Target, an N-acetylmuramoyl-L-alanine amidase: MAGAKTWSKLGYETADEVTPGGRTIKKIILHCSATPEGEDYSIDTIDHSHKARNFSYYIDPDTKEKHYIGYHYIIKRDGTIVRCRPENVRGCHTSNHNYDSIGICYIGGCPARSVKDWNKQGKDTRTEAQKASINKLVRELKGKYGNPEVYGHRDFAAKACPSFDARTEFKNFK

Starting design, a 64-residue minibinder: QYEEVEEKGEKIKLPKFKSKEGKEFLKRFLEIIREDLKEKSKEEKEKFVKDLEALNKEELNLDN

The predicted pose of the binder on its target:
Amino acid sequence: MAGAKTWSKLGYETADEVTPGGRTIKKIILHCSATPEGEDYSIDTIDHSHKARNFSYYIDPDTKEKHYIGYHYIIKRDGTIVRCRPENVRGCHTSNHNYDSIGICYIGGCPARSVKDWNKQGKDTRTEAQKASINKLVRELKGKYGNPEVYGHRDFAAKACPSFDARTEFKNFK
Amino acid sequence: QYEEVEEKGEKIKLPKFKSKEGKEFLKRFLEIIREDLKEKSKEEKEKFVKDLEALNKEELNLDN
């Protein structure tokens, strides 16, 4: 291939393109959807919400449809790992840290909807299946990308996300 | 806490968003799903309202 496509200064406002030869990944960044404990969401609903927030899109190479979901992976409450944005496409999940990271989002992160002010507080709502899937995925990505460090969104922004201390939890993870 | 909006003769309760960002999010989300919402049952519309409320990020400063 003649070389990597050069992004225009405006290229990031329309679509992210697959980078030939892949991306250099230095971080894995964990997120939560910040949704009530016990509730699950379709990928379509999350994609629609990211579109409504004006995230950049990528083109599904098979269907040619635009997808706006900014995470590379979503972990459903039953532990299902859903691959979303391709790993060689820049994510849209952590300001200033998308270019060298893989974004993983588990569904949850707030108390149950019955709790007063559930949407004003974080809670580590990871199911045992979600914890197992996150560990499996992080292990695979660390093997693939030369042992990138694991962070939570909170390590880069004033947020509760991912509603637990991911950096500490994964500091000596094997 | 909710606003009523009429769609095809049916009233739907929508979460009341206070911030400019929340109001813009609501507007764009409704535009994205407007045609699909017209086809949905009462139960599906109720789930949509519940999902919209949960996806409003104005209170938690989330990464989405």

The site centres on a target helix bearing His48, Ser49, Lys51, Ala52 and Arg53, together with nearby loops. In the starting design, the binder's first helix lays Phe25, Arg28, Phe29, Ile32 and Ile33 along this stretch. Its second helix rests on target Tyr41 and Ser49 and forms a salt bridge from Glu53 to target Arg113.

All structures and binding changes here are computed from modelled interfaces, and none is measured. Each step modifies the incumbent, the best design up to that point.

## Step 1: positions 51, 59, 60 and 62

Replacing Asp51 to Arg, Glu59 to Arg, Leu60 to Ile and Leu62 to Phe is a probable impairment of predicted binding. In the starting design, Asp51 lies against target Tyr41, Leu60 against Lys120 and Leu62 against Ala34, while Glu59 only grazes Lys120. The variant has no reliable placement on the target. Turning two acids into arginines may be unfavourable near target Arg113 and Lys120, but the four effects cannot be separated. The starting design remains the incumbent.

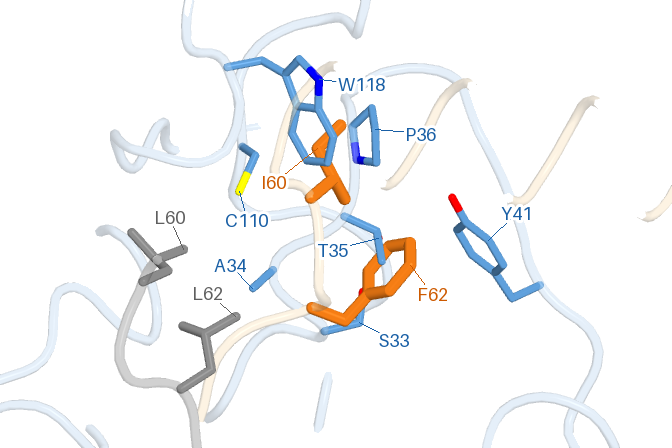
Leu62 to Phe and Leu60 to Ile near target Ala34, Thr35 and Trp118, with the variant laid onto the earlier pose, old side chains in gray, new ones in orange and target residues in blue. These views use one predicted model apiece and draw its polar contacts as dashes; the description keeps to bonds found in a majority of the models.

## Step 2: positions 33, 36, 54 and 59

One would expect the variant with Ile33 to Leu, Asp36 to Glu, Ala54 to Ile and Glu59 to Gln to bind more tightly than the incumbent. It adopts a different pose. Asp36 had no stable partner, whereas the longer Glu36 forms salt bridges with target Lys9 and Lys51 and a hydrogen bond to His48. Position 54 moves from target Tyr41 to Thr35 and Trp118, where a larger aliphatic group can cover more surface. Leu33 gives up the contact with target His48, and Gln59 loses the faint one with Lys120.

The new contacts at 36 and 54 are plausible sources of the gain, though neither is isolated. All four replacements are carried forward.

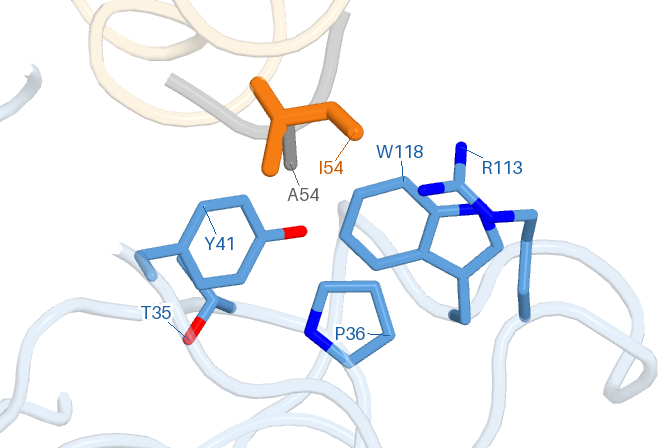
Ala54 to Ile beside target Thr35, Tyr41 and Trp118.

## Step 3: positions 48 and 51

With Phe48 to Asn and Asp51 to Trp in place, the binder is predicted to bind much worse. Binder Phe48 sits against target Thr45 and His48, and Asp51 against Tyr41. The variant yields no dependable complex. Asparagine removes a broad nonpolar face, and tryptophan adds considerable bulk where a short side chain fitted, so either could be responsible. Neither is kept.

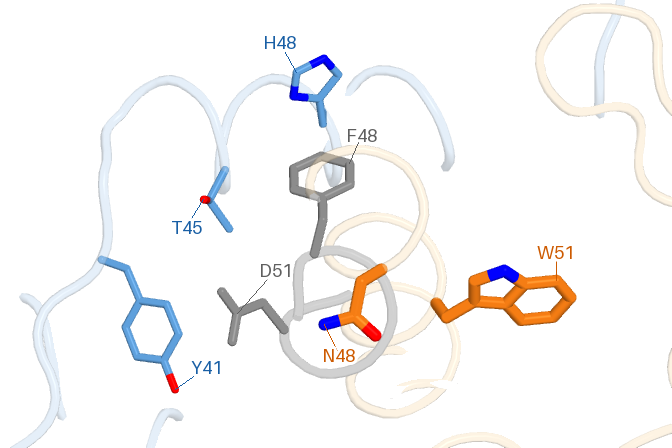
Phe48 to Asn and Asp51 to Trp with target Tyr41, Thr45 and His48.

## Step 4: position 55

Next to the incumbent, the Leu55 to Gln variant binds far worse in the model. Leu55 nestles against target Thr45 and Ile46, and with glutamine the binder no longer settles into a credible pose. The two side chains are similar in size, which suggests that the difficulty is placing a polar amide against a largely nonpolar patch. Leu55 stays.

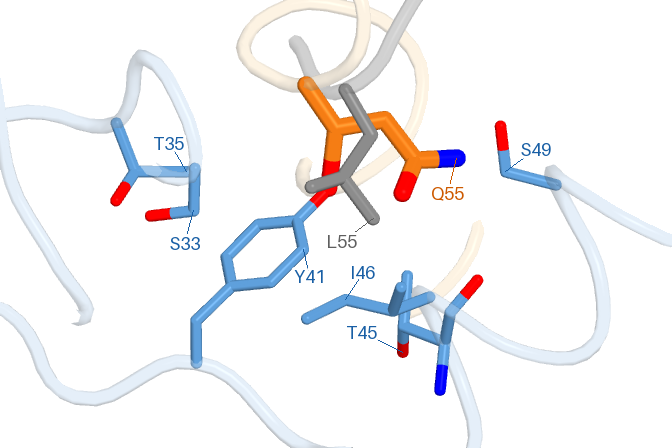
Leu55 to Gln among target Tyr41, Thr45, Ile46 and Ser49.

## Step 5: positions 25, 29, 32 and 36

Should the binder carry Phe25 to Leu, Phe29 to Asp, Ile32 to His and Glu36 to His, its predicted affinity will fall steeply. These residues line the first helix. Phe25 covers target Ala52 and Arg53, Phe29 brushes Ala52, Ile32 lies across His48, Lys51 and Ala52, and Glu36 holds its polar links to Lys9, His48 and Lys51. The variant's position on the target is unresolved. Losing both nonpolar surface and the carboxylate probably undermines this face of the helix, though no single replacement can be blamed. The incumbent stands.

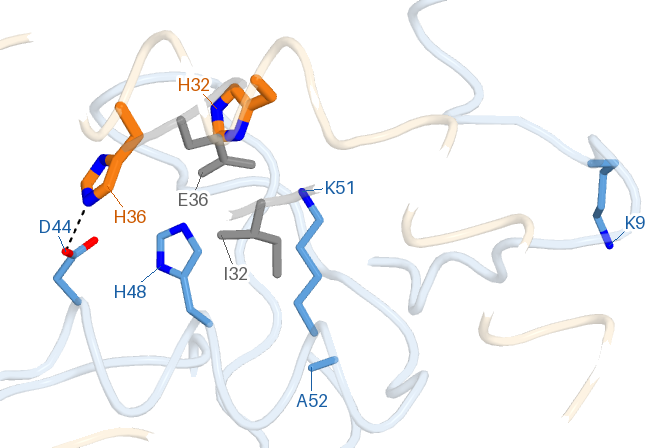
Glu36 to His and Ile32 to His facing target Lys9, His48, Lys51 and Ala52.

## Step 6: positions 25, 37, 54 and 55

The binder is modified through Phe25 to Val, Leu37 to Ile, Ile54 to Glu and Leu55 to Met, and its computed affinity drops sharply. In the incumbent, Phe25 meets target Ala52 and Arg53, Leu37 skims His48, Ile54 meets Thr35 and Trp118, and Leu55 meets Thr45 and Ile46. No trustworthy arrangement emerges for the variant. Shrinking residue 25 and putting a charge in the nonpolar contact at 54 are the likelier causes, while the two conservative replacements cannot be judged separately. All four are discarded.

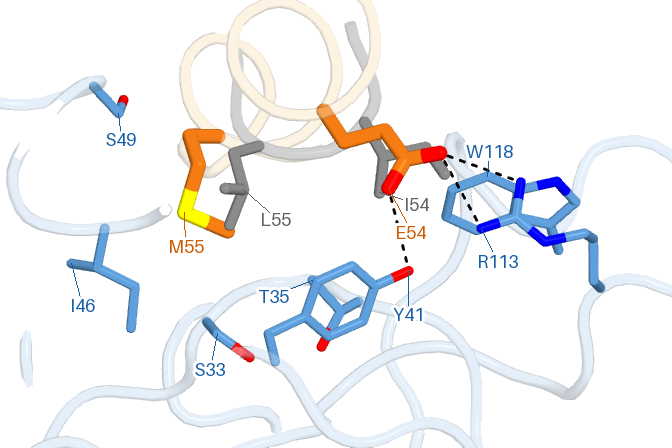
Ile54 to Glu and Leu55 to Met near target Thr35, Tyr41, Ile46 and Trp118.

## Step 7: position 6

Glu6 to Asn is a probable improvement in predicted binding. The residue lies in the binder's first strand, and neither side chain engages the target consistently. Elsewhere, Leu55 loses its contact with target Thr45, and Lys57 its contact with Trp118. The contacts do not explain the gain, which may arise indirectly from removing a charge in an acid-rich strand. Asn6 joins the incumbent.

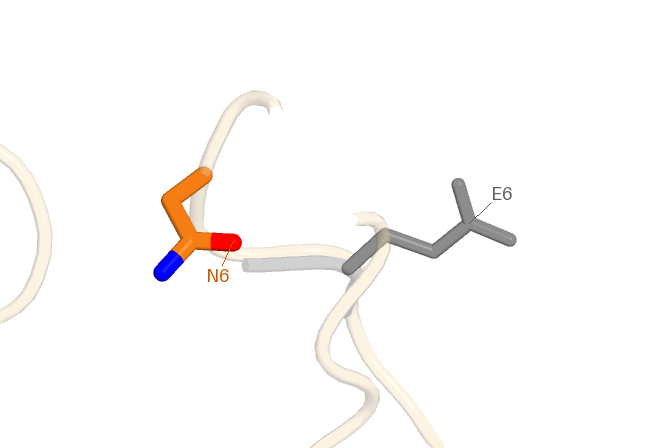
Glu6 to Asn, with the old binder laid onto the new pose and no target residue close enough to draw.

## Step 8: positions 17, 58, 59 and 61

A variant with Phe17 to Ser, Glu58 to Tyr, Gln59 to Phe and Asn61 to Asp would be expected to bind far more weakly than the incumbent. Glu58 lightly touches target Asn119 and Lys120, and Gln59 now rests on Arg53. Phe17, in a loop, and Asn61 have no lasting target contacts. The model cannot place the variant with any certainty. The new aromatic rings may fit poorly at this polar edge, or the loss of Phe17 may loosen the binder's own fold. The incumbent is unchanged.

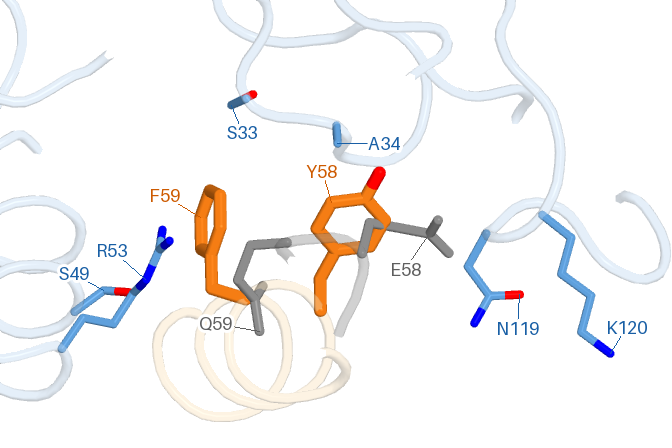
Glu58 to Tyr and Gln59 to Phe near target Arg53, Asn119 and Lys120.

## Step 9: position 51

With Asp51 to Phe, the binder plausibly binds much worse, according to the prediction. Asp51 abuts target Tyr41, and although phenylalanine might in principle stack on that ring, no convincing complex forms. Arginine and tryptophan here also appeared in losing variants, alongside other replacements. All three are larger than aspartate and lack its negative charge, so either limited room or a need for the acid would fit. Asp51 is retained.

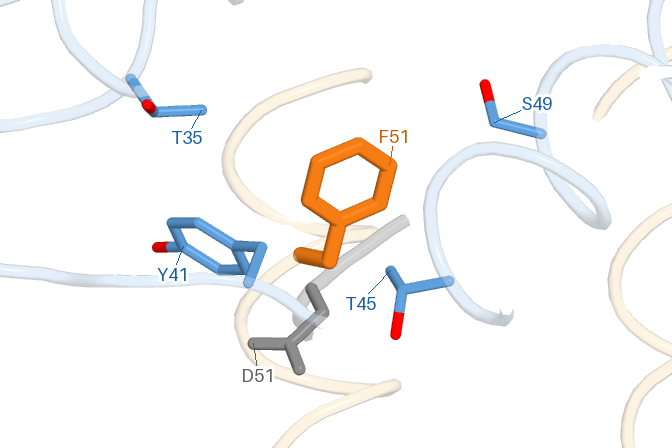
Asp51 to Phe beside target Thr35, Tyr41, Thr45 and Ser49.

## Step 10: positions 28 and 58

Next to the incumbent, the variant with Arg28 to Thr and Glu58 to Trp is predicted to bind worse. Arg28 spans target Ala52 and Asn54, whereas the shorter threonine reaches only Ala52. Trp58 turns the light touch on target Asn119 and Lys120 into broad packing that also takes in Ala34, Cys110 and Gln121. The pose shifts, with Leu55 regaining target Thr45 and Leu37 leaving His48. The extra surface under the tryptophan apparently does not make up for what is lost, and the pair is dropped.

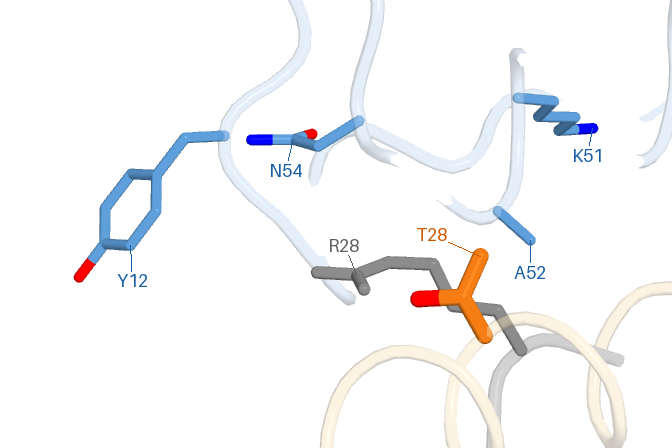
Arg28 to Thr near target Lys51, Ala52 and Asn54.

## Step 11: position 36

If the binder carries Glu36 to Arg, its affinity is expected to fall a long way. Glu36 hydrogen-bonds to target His48 and pairs with Lys51, and the variant has no well-defined binding mode. Arginine cannot accept that hydrogen bond and brings a positive charge toward the lysine. Together with the earlier aspartate and histidine variants, this is consistent with a preference for an acid long enough to reach His48. Glu36 remains.

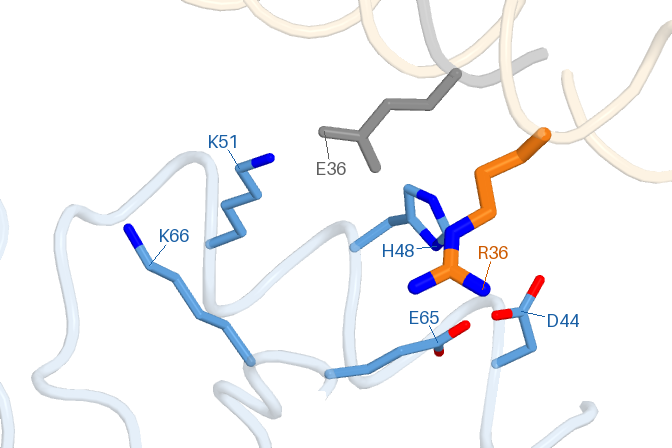
Glu36 to Arg facing target Asp44, His48 and Lys51.

## Step 12: position 28

The binder is modified through Arg28 to Thr alone, and its modelled affinity falls heavily. Arg28 lies along target Ala52 and Asn54, and without it the docking becomes uncertain. Threonine is short and β-branched, so it probably costs both reach and helix stability. Because the same replacement did less harm in step 10, Trp58 may have partly compensated there, although it is not tested alone. Arg28 is kept.

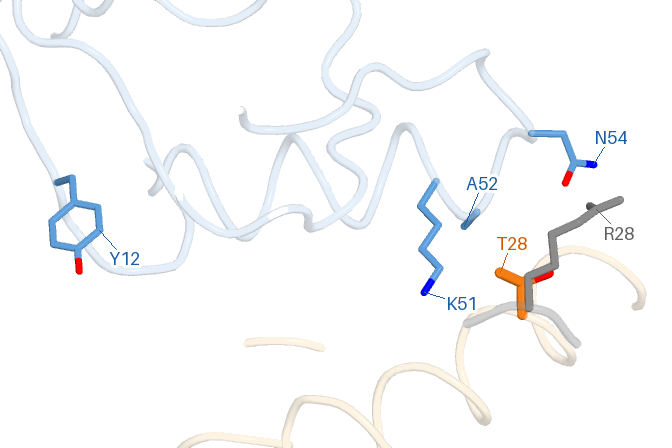
Arg28 to Thr with target Tyr12, Lys51, Ala52 and Asn54.

## Step 13: position 10

Glu10 to Val is a probable large improvement in computed binding. Neither residue at this position in the second strand has a steady partner on the target, yet the pose shifts. Glu36 now packs against target His48, but loses its salt bridge to Lys51 and approaches the like-charged Asp44. Binder Lys50 nears target Arg113, another like-charge pairing, while Phe25 leaves Arg53 and Leu37 leaves His48.

These changes do not account for so large a gain. Valine favours β-strands, so the benefit may come from a better-ordered binder. Val10 is carried forward.

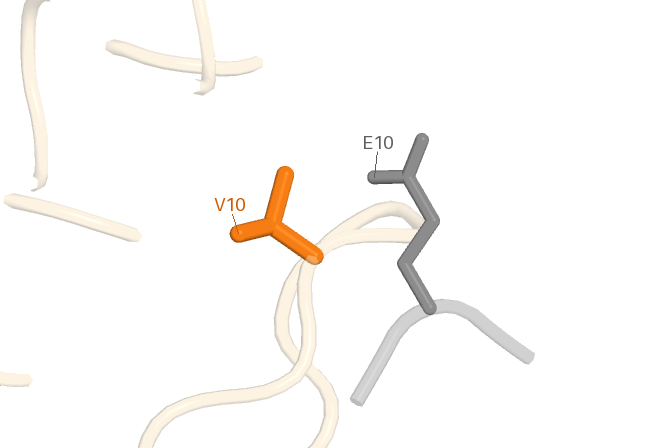
Glu10 to Val, with the old binder laid onto the new pose and no target residue within drawing range.

## Step 14: positions 5 and 7

One would expect the variant with Val5 to Tyr and Glu7 to Ile to bind more tightly than the incumbent. Both positions are in the first strand and make no persistent target contact before or after, so the interface offers no explanation. Tyrosine and isoleucine both suit strands, and another acid is removed, which may again help the fold. The pair enters the incumbent, with their separate contributions unknown.

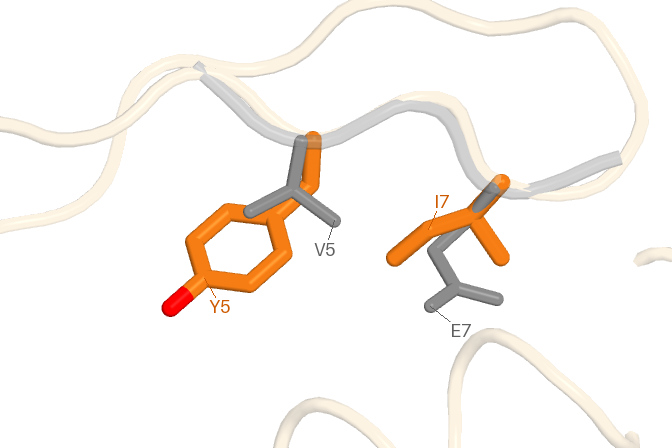
Val5 to Tyr and Glu7 to Ile, with no target residue near enough to show.

## Step 15: positions 32 and 55

With Ile32 to Glu and Leu55 to Gln in place, the binder is predicted to bind far worse. Ile32 covers target His48, Lys51 and Ala52, while Leu55 now sits among Tyr41, Thr45, Ile46 and Ser49. The variant finds no secure pose. Each helix trades a nonpolar contact for a polar group that is probably costly to bury. Gln55 alone was very damaging in step 4, so this result says little about Glu32. Neither is adopted.

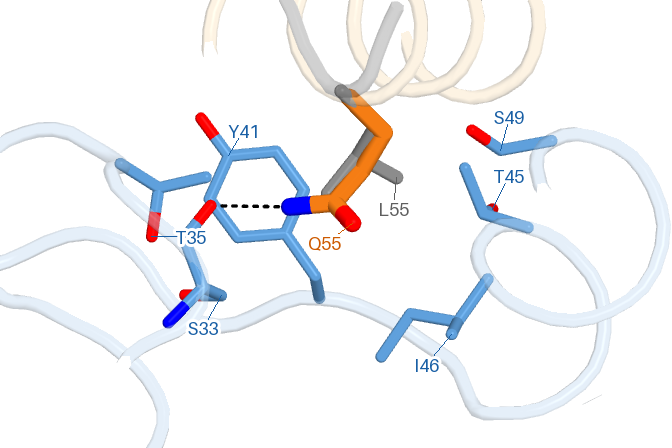
Leu55 to Gln surrounded by target Thr35, Tyr41, Thr45, Ile46 and Ser49.

## Step 16: position 25

Against the incumbent, the Phe25 to Asn variant binds much worse in the prediction. Phe25 by now touches only target Ala52, yet the complex becomes poorly defined without it. Leucine and valine here also belonged to strongly disfavoured variants, though with other replacements. The large ring may both cover Ala52 and brace the binder itself. Phe25 stays.

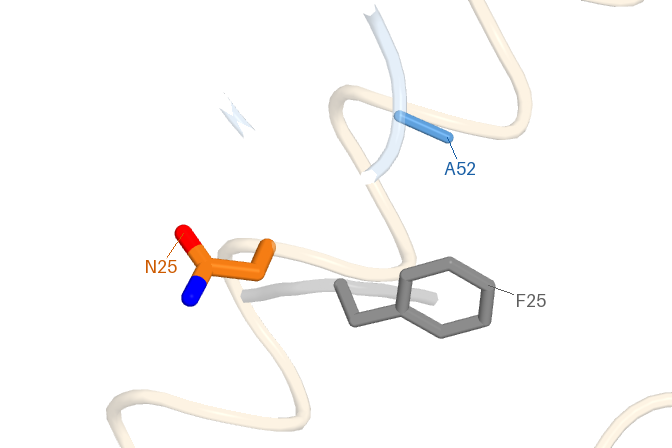
Phe25 to Asn beside target Ala52, with the variant laid onto the earlier pose.

## The final design

The best design overall comes from step 14: QYEEYNIKGVKIKLPKFKSKEGKEFLKRFLEILREELKEKSKEEKEKFVKDLEILNKEQLNLDN

It carries Val5 to Tyr, Glu6 to Asn, Glu7 to Ile, Glu10 to Val, Ile33 to Leu, Asp36 to Glu, Ala54 to Ile and Glu59 to Gln. It is predicted to bind far better than the starting design, and its interface is modelled with confidence.

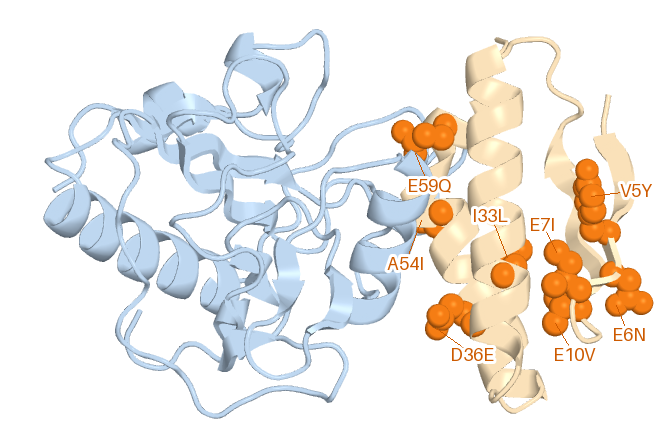
The whole final complex, with the target in pale blue, the binder in pale orange and the side chains that differ from the start as orange spheres.

## What the target wants

On the binder's first helix, the predictions favour a large aromatic at 25 over target Ala52, and a long arginine at 28 that hydrogen-bonds to the Ala52 backbone and reaches Asn54. They also favour a glutamate at 36 that hydrogen-bonds to target His48; its salt bridges appear dispensable. Nonpolar Ile32 lies between them, though it is never replaced alone.

On the second helix, the clearest preferences are nonpolar Leu55 against target Tyr41, Thr45, Ile46 and Ser49, and a small acid at 51 beside Tyr41. Binder Phe48 and Leu52 add packing around target His48, as Ile54 does at Thr35, Tyr41 and Trp118. A polar rim completes the modelled interface: Asn56 and Lys57 hydrogen-bond to the backbones of target Ser49 and Ala34 respectively, Glu58 pairs with Lys159, and Gln59 rests on Arg53. None of these supporting positions is tested individually.

The predictions disfavour small or polar side chains at 25, glutamine at 55, a short residue at 28, a positive charge at 36 and aromatic bulk at 51. Away from the interface, they favour replacing the binder's strand glutamates with uncharged residues, most strongly valine at 10, probably through an indirect effect on the fold.